# Fitting an antibody to a WhiB regulator

This site asks a binder to handle several chemistries at once: a cluster of acidic side chains, exposed arginines, aromatic rings and stretches of open loop backbone. The target is a WhiB family transcriptional regulator from Streptomyces, possibly one domain of it, and the binder is an antibody Fv. Nothing here is measured experimentally; structures and binding effects alike are computed predictions.

Target: MTATDLAPWPRLTGSEPCRAPDADPEDWTGTLKQRAKGKEECLANCPEATRKQCLAWALDHPTSAGSGIWAGTSYSDRRRLRELRAAATD

Starting design: VH: QVQLQQSGPGLVKPSQTLSLTCTVAGGPVSTRGVVNSWIRQPAGKGLEWIGRISYHGDTDYNPSLKSRVTISVDTSKNQFSLRLSSVTAEDTAVYYCARLDNTRFGPDRGMDVWGKGTTVTVSS VL: AIRMTQSPSSLSASVGDRVTITCQASQDIEINLNWYQQKPGKAPKLLIYVADNLYTGVPSRFSGSGFGTDFTFTISSLQPEDIATYYCQQSNDLPFTFGQGTKLEIK

Structure prediction before any mutation:
Amino acid sequence: MTATDLAPWPRLTGSEPCRAPDADPEDWTGTLKQRAKGKEECLANCPEATRKQCLAWALDHPTSAGSGIWAGTSYSDRRRLRELRAAATD
Amino acid sequence: QVQLQQSGPGLVKPSQTLSLTCTVAGGPVSTRGVVNSWIRQPAGKGLEWIGRISYHGDTDYNPSLKSRVTISVDTSKNQFSLRLSSVTAEDTAVYYCARLDNTRFGPDRGMDVWGKGTTVTVSS
Amino acid sequence: AIRMTQSPSSLSASVGDRVTITCQASQDIEINLNWYQQKPGKAPKLLIYVADNLYTGVPSRFSGSGFGTDFTFTISSLQPEDIATYYCQQSNDLPFTFGQGTKLEIK
């Protein structure tokens, strides 16, 4: 996969829960307990199309995604998903 | 470019309240994503996390100290402070303030800005 | 609280040596682990965050790896200025906790 095949940054509208004016960034990047709140917010209140774009980007950019919540997924979730994706292309 | 400047007394008598202040230079004490922390280190020993205060005022304290600890912010002086009540000789340590500034979709960073430390001795 | 156990507690090595320090968490912390350097009389200095990310301005001879409970910190070629005590710190759960430290000396 070349750099031009990597998923682009998601097109956000500003209505996503992580972009709310009162959203605490720590709910997506903080402790496990804080990240549980961000995970719930993503799964409950983020549009499916946006979540698909966020996840695609996070899977293609593991260093930038880091330990944070992306599309309701944790680091462990994304590690597992990348392993499944790699096995499927073998 | 953000710097932390510590102040407070170096000698405190047992049973008194230790009060330390950390002044932020080069940026606001509170802005979205900022977390300000206190850490201590007894002489020749390891580091102990005391607690933190977030940009919106939420506090978290080490359970080992929580009944004695208060961390607060004074935005008019651009400072955050530690109060530790009912001190004993076991509270003798170097006290550090530290800060991190989480960006909203980036990785959770460690504390990348530290004060120089204040040596606090609890003695009669 | 999550216990962080560093190994070794101290070590001596020669300039140019590869140095490895390990850190073990008492429970799964994913990659939420930081490494700090502390020189005598100075505040700790962040070297590595989120297991393997080199902090800005830190020399490339420093690196980190690991996930889950087992983490490794490496200096690829030890320099005289690397004399310090090194600490791991988990940021997965409150209270944040540090390893007991590894004192590194030059032979």

H: and L: mark the binder's heavy and light chains, each numbered sequentially, and unprefixed residues belong to the target. Each trial mutates the working design, the best so far, and only improvements carry forward.

## Trial 1

Q: H:Asn102, in CDR-H3, hydrogen-bonds to Glu26 and Thr29. Would an H:Asn102His variant beat the working design at binding?

A: Probably not; they are predicted to be even. Histidine keeps the Thr29 bond but merely rests against Glu26, and a few other heavy-chain contacts fade. It seems an adequate polar substitute.

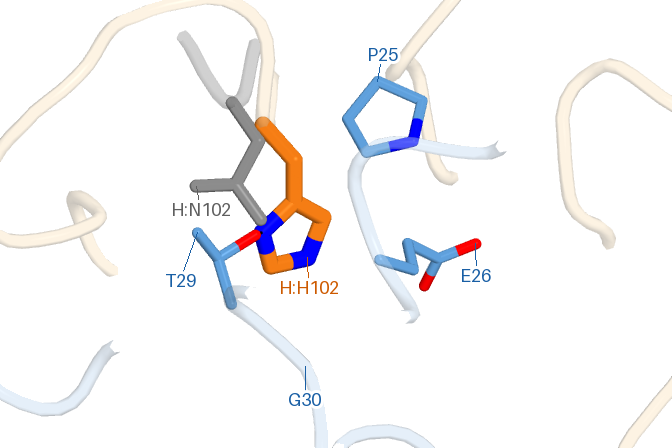
H:Asn102His near Glu26 and Thr29, with the old side chain gray, the new one orange and target residues blue. Here and below, any dashes link polar atoms that lie close in one sampled model; the discussion ignores those that don't recur across predictions.

## Trial 2

Q: L:Ile31, in CDR-L1, lies against Gly66, Ser67 and Tyr75. With L:Ile31Gly, would the complex be more or less stable?

A: Much less stable, by prediction. No reliable binding arrangement emerges. Removing the side chain probably uncovers this patch and loosens the loop.

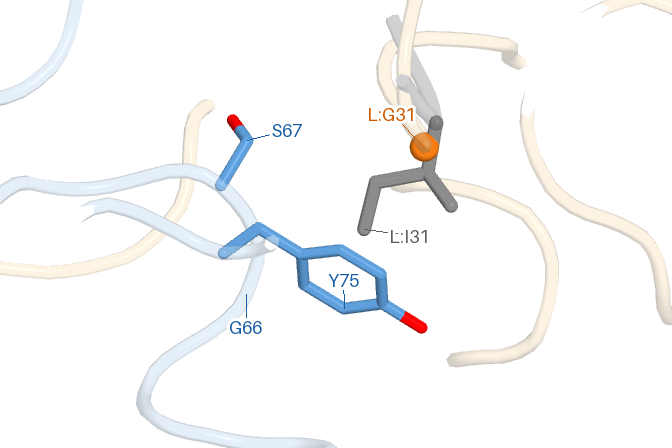
L:Ile31Gly beside Gly66, Ser67 and Tyr75.

## Trial 3

Q: H:Asp108, in CDR-H3, touches Thr29 and sits near the negatively charged Glu26. How does H:Asp108Pro change affinity?

A: It is predicted to raise it, and the mutation joins the working design. Proline keeps the Thr29 contact and H:Pro107 now reaches Ser64, though H:Asn102 loses its Thr29 bond. Relief of charge repulsion is a likely cause, perhaps helped by a stiffer loop.

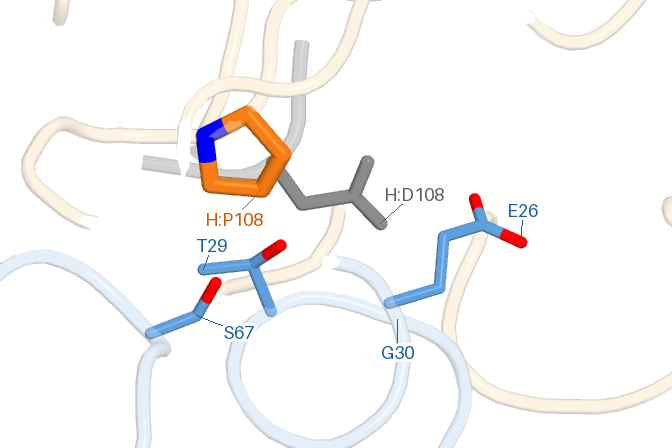
H:Asp108Pro near Glu26 and Thr29.

## Trial 4

Q: L:Leu94, in CDR-L3, rests on Thr31. If built, would L:Leu94Glu outbind the working design?

A: Probably not; it is expected to fall short. Glutamate only grazes Thr31, and H:Phe105 loses contact with Arg19. A carboxylate, which prefers water, is presumably a poorer cover for threonine's methyl group.

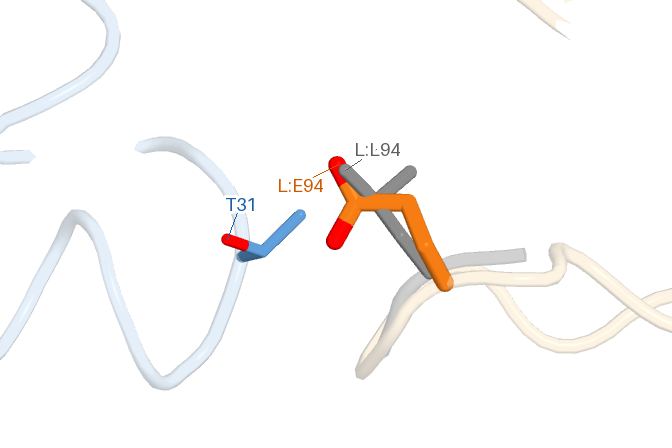
L:Leu94Glu beside Thr31.

## Trial 5

Q: With H:Pro108 in place, H:Asn102 touches and hydrogen-bonds to Glu26. Would H:Asn102His now make the complex more or less stable?

A: About equally stable in the model. Histidine touches Glu26 and Thr29 and moves the hydrogen bond to Thr29, while H:Arg104 leaves Cys18 and Trp28. The gains and losses apparently cancel.

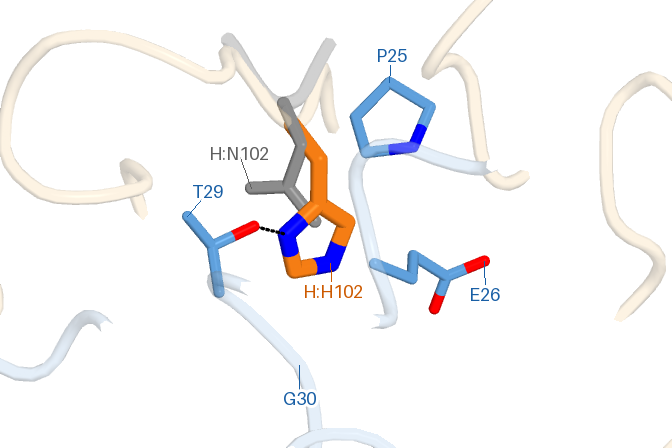
H:Asn102His near Pro25, Glu26 and Thr29.

## Trial 6

Q: H:Val35, in CDR-H1, sits against Glu26. What does H:Val35Phe do to affinity?

A: Predicted affinity drops sharply. The model cannot place the antibody with confidence, suggesting that a phenyl ring is too bulky for the space valine fills.

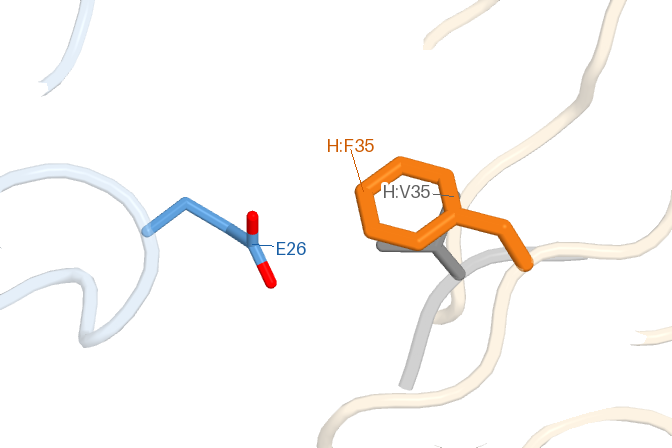
H:Val35Phe beside Glu26.

## Trial 7

Q: H:Arg32, in CDR-H1, hydrogen-bonds to the backbone of Pro21 and Ala23 and touches Asp22 and Pro25. L:Ile31 covers Gly66, Ser67 and Tyr75. Would H:Arg32Ile + L:Ile31Tyr bind better than the working design?

A: Probably not; it is predicted to fall far short. No dependable complex is found. Isoleucine cannot replace arginine's hydrogen bonds, and tyrosine may crowd its patch, but the two effects cannot be separated.

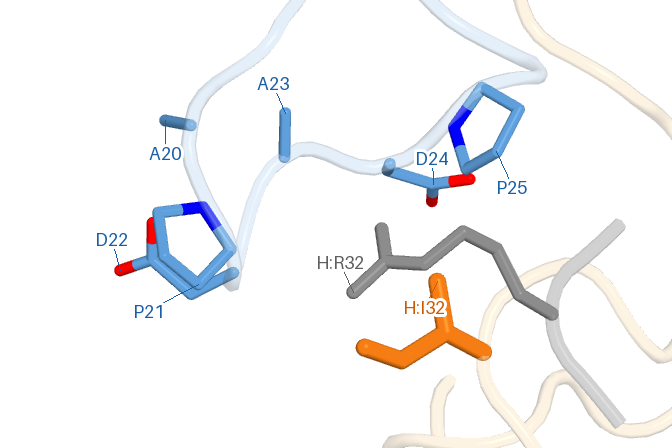
H:Arg32Ile beside the target stretch from Ala20 to Pro25.

## Trial 8

Q: L:Glu30, in CDR-L1, forms a salt bridge with Arg35, touches Tyr75 and hydrogen-bonds to Ser76 through both its backbone and side chain. Would L:Glu30Asn stabilize or destabilize the complex?

A: It is computed to destabilize it greatly. The binding arrangement becomes uncertain. Asparagine is shorter and neutral, so it probably cannot link Arg35 and Ser76.

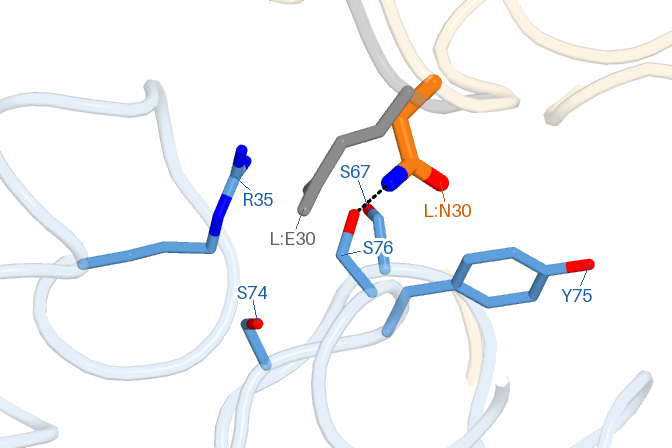
L:Glu30Asn near Arg35, Tyr75 and Ser76.

## Trial 9

Q: H:Tyr55, in CDR-H2, lies against Asp24 and Pro25. How does H:Tyr55Asp affect affinity?

A: It probably lowers it, according to the model. Aspartate makes no lasting contact, and H:Asp58 ends up close to Asp24. Trading a broad ring for negative charge likely suits this acidic stretch poorly.

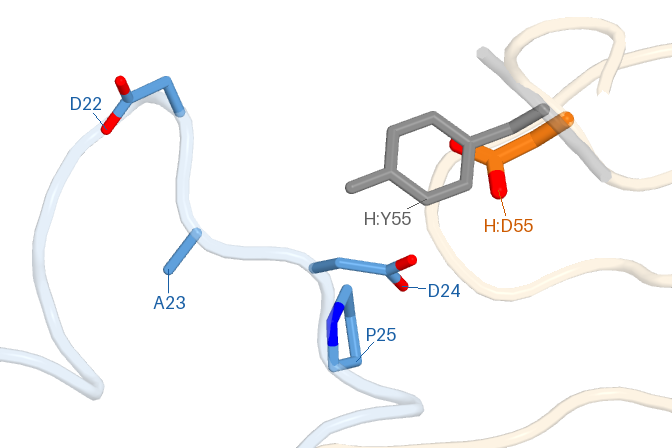
H:Tyr55Asp near Asp22, Asp24 and Pro25.

## Trial 10

Q: H:Pro108 touches Thr29, and L:Phe96, in CDR-L3, touches Thr31. Would H:Pro108Leu + L:Phe96Thr outdo the working design at binding?

A: Probably not; weaker binding is predicted. Leucine reaches Thr29 and Gly30, but the new threonine loses hold of the target. Among other shifts, H:Tyr55 gains a hydrogen bond to Asp24 and H:Arg52 loses its salt bridge to Glu26. Lost loop rigidity or lost aromatic packing could be responsible.

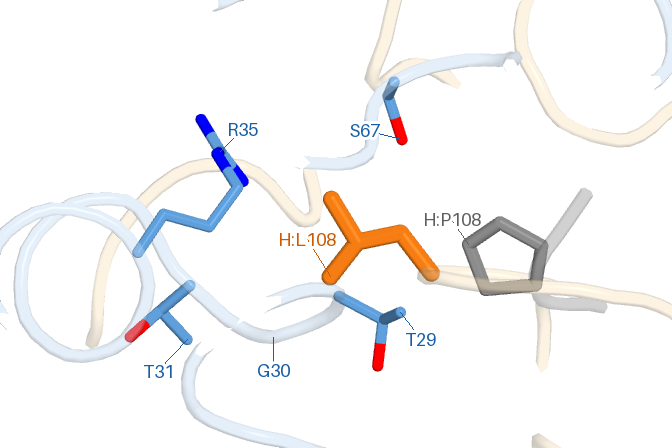
H:Pro108Leu near Thr29 and Gly30, with the old binder laid onto the new pose.

## Trial 11

Q: H:Arg52, in CDR-H2, forms a salt bridge with Glu26, and L:Phe96 rests on Thr31. With H:Arg52Gly + L:Phe96Asp, would the complex be more or less stable?

A: Less stable, as modelled. Neither new residue keeps a persistent contact, and H:Asn102 loses its bond to Glu26. Both mutations remove bulk and make the binder more negative near an acidic surface, so either could contribute.

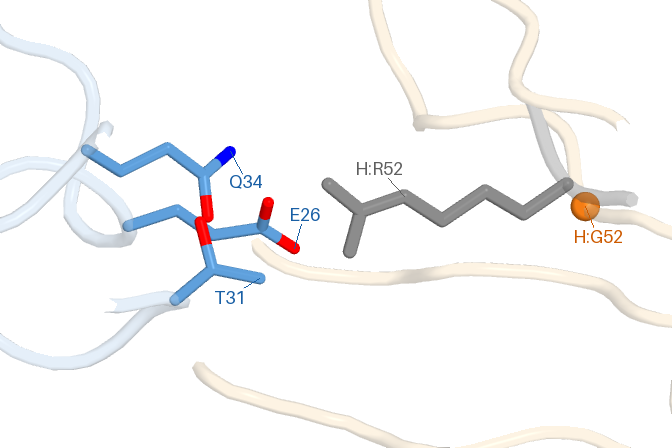
H:Arg52Gly near Glu26, Thr31 and Gln34.

## Trial 12

Q: H:Arg52 pairs with Glu26, while L:Val50, in CDR-L2, only brushes Gly66 and Ser67. How does H:Arg52Lys + L:Val50Leu change affinity?

A: Predicted affinity stays about the same. Lysine scarcely reaches Glu26, and leucine remains as peripheral as valine. The salt bridge itself may be dispensable, at least while a positive charge stays nearby.

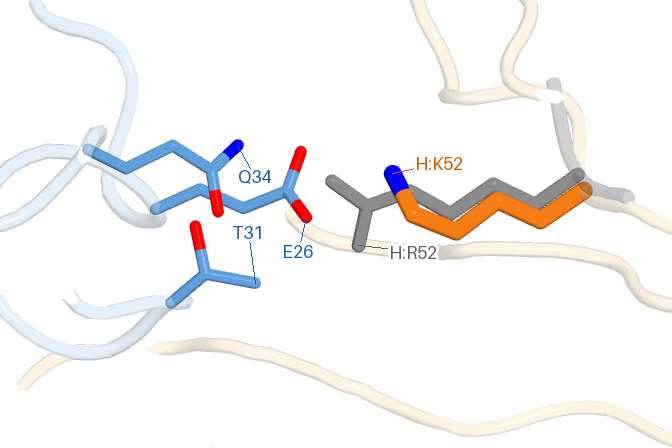
H:Arg52Lys near Glu26, Thr31 and Gln34.

## Trial 13

Q: In CDR-H3, H:Phe105 nestles against Trp9, Cys18, Arg19 and Trp70, and H:Gly106 grazes Thr29 and Ser64. Would H:Phe105Tyr + H:Gly106Ala beat the working design at binding?

A: Most likely yes, by prediction, and both mutations carry forward. Yet tyrosine retains only Trp9, alanine just skims Thr29, and H:Tyr55 leaves Pro25. The contacts do not explain the gain; alanine may restrain the loop.

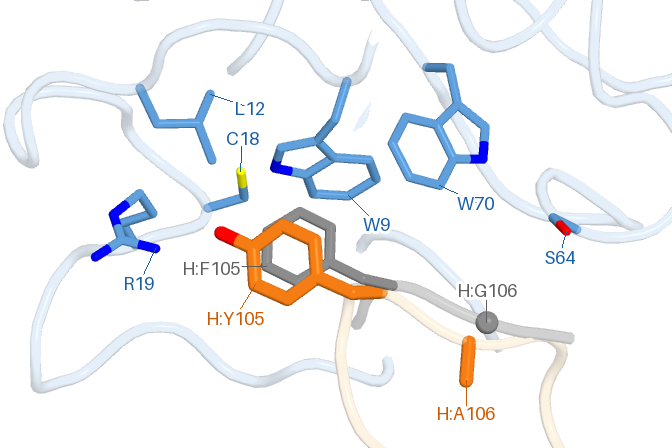
H:Phe105Tyr + H:Gly106Ala near Trp9, Cys18, Arg19, Ser64 and Trp70.

## Trial 14

Q: L:Ile31 covers Gly66, Ser67 and Tyr75. L:Asn92, in CDR-L3, hydrogen-bonds to Arg35 and pairs backbone to backbone with Leu32. Would L:Ile31Asn + L:Asn92Ser make the complex more or less stable?

A: Far less stable in the calculation. No trustworthy arrangement remains. Asparagine may be too polar for isoleucine's place, and serine too short to reach Arg35, though neither is tested alone.

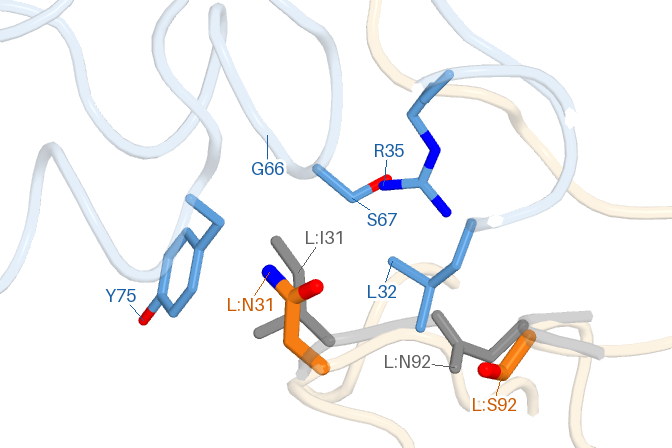
L:Ile31Asn + L:Asn92Ser near Leu32, Arg35, Gly66, Ser67 and Tyr75.

## Trial 15

Q: L:Ile31 still lies against Gly66, Ser67 and Tyr75. What does L:Ile31Lys do to affinity?

A: The prediction is that it lowers it. Lysine keeps Tyr75 but loses Gly66 and Ser67. Its hydrocarbon stem probably replaces only part of isoleucine's compact, branched surface.

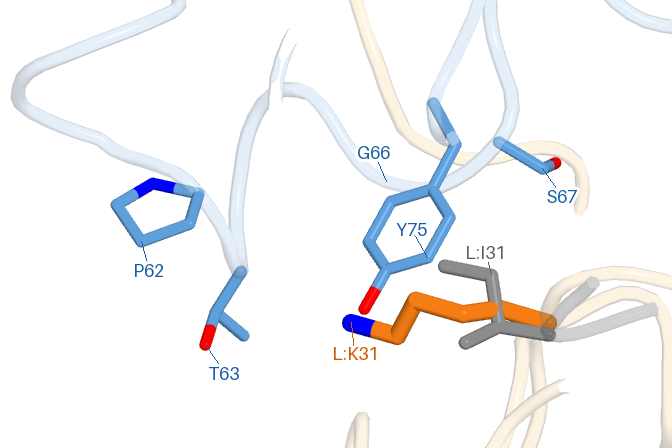
L:Ile31Lys near Gly66, Ser67 and Tyr75.

## Trial 16

Q: H:Tyr105, next to H:Ala106, rests only on Trp9. Would an H:Tyr105Phe variant bind better than the working design?

A: Most likely yes, as computed, and the mutation is kept. Phenylalanine contacts Trp9, Leu12, Cys18, Arg19 and Trp70, probably because it settles into this largely nonpolar pocket more easily without a hydroxyl. This points to H:Gly106Ala as the source of the gain in trial 13.

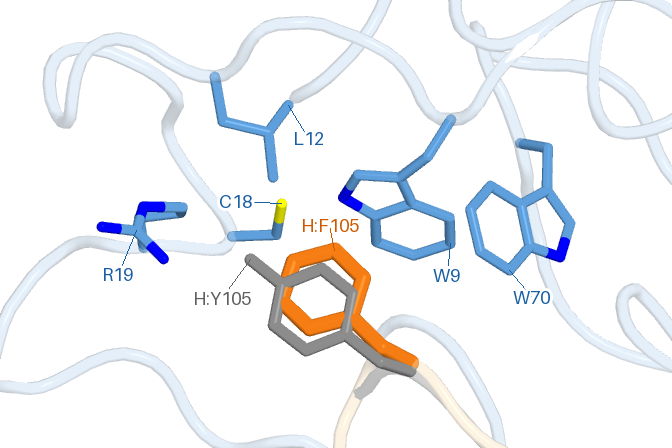
H:Tyr105Phe among Trp9, Leu12, Cys18, Arg19 and Trp70.

## The final design

The best design overall comes from trial 16 and differs from the start by H:Gly106Ala + H:Asp108Pro. It is predicted to bind far better, with a confidently modelled interface.

Final design: VH: QVQLQQSGPGLVKPSQTLSLTCTVAGGPVSTRGVVNSWIRQPAGKGLEWIGRISYHGDTDYNPSLKSRVTISVDTSKNQFSLRLSSVTAEDTAVYYCARLDNTRFAPPRGMDVWGKGTTVTVSS VL: AIRMTQSPSSLSASVGDRVTITCQASQDIEINLNWYQQKPGKAPKLLIYVADNLYTGVPSRFSGSGFGTDFTFTISSLQPEDIATYYCQQSNDLPFTFGQGTKLEIK

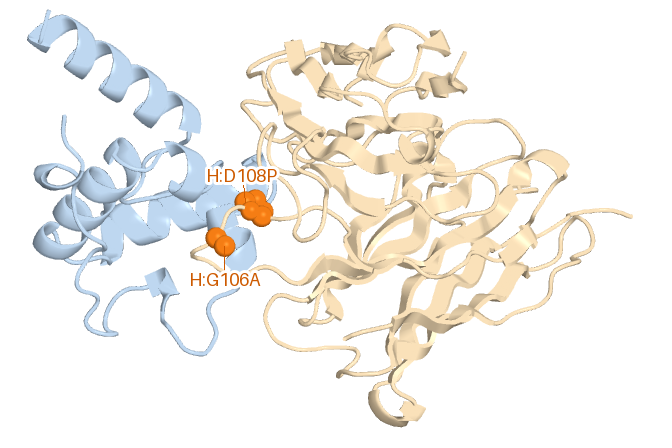
The whole final complex, with the target pale blue, the binder pale orange and side chains that differ from the start as orange spheres.

## What this target wants

In CDR-H3, the predictions favor phenylalanine at H:105 for the pocket around Trp9 and Trp70, alanine at H:106, and uncharged proline at H:108 against Thr29. Asparagine and histidine serve about equally at H:102.

Along the acidic stretch, they favor a compact valine at H:35 and tyrosine at H:55. Arginine at H:32, which grips target backbone, and a positive residue at H:52 look worth keeping, although both change only alongside other mutations.

On the light chain, they favor glutamate at L:30 for Arg35 and Ser76, branched, nonpolar isoleucine at L:31 against Tyr75, and leucine at L:94 over Thr31. L:Asn92 and L:Phe96 also appear useful, on evidence from paired mutations only.

The predictions argue against negative charge near Asp24, Glu26 or Thr31, a bulky ring at H:35, a hydroxyl on the H:105 ring, and giving up either L:Glu30 or L:Ile31.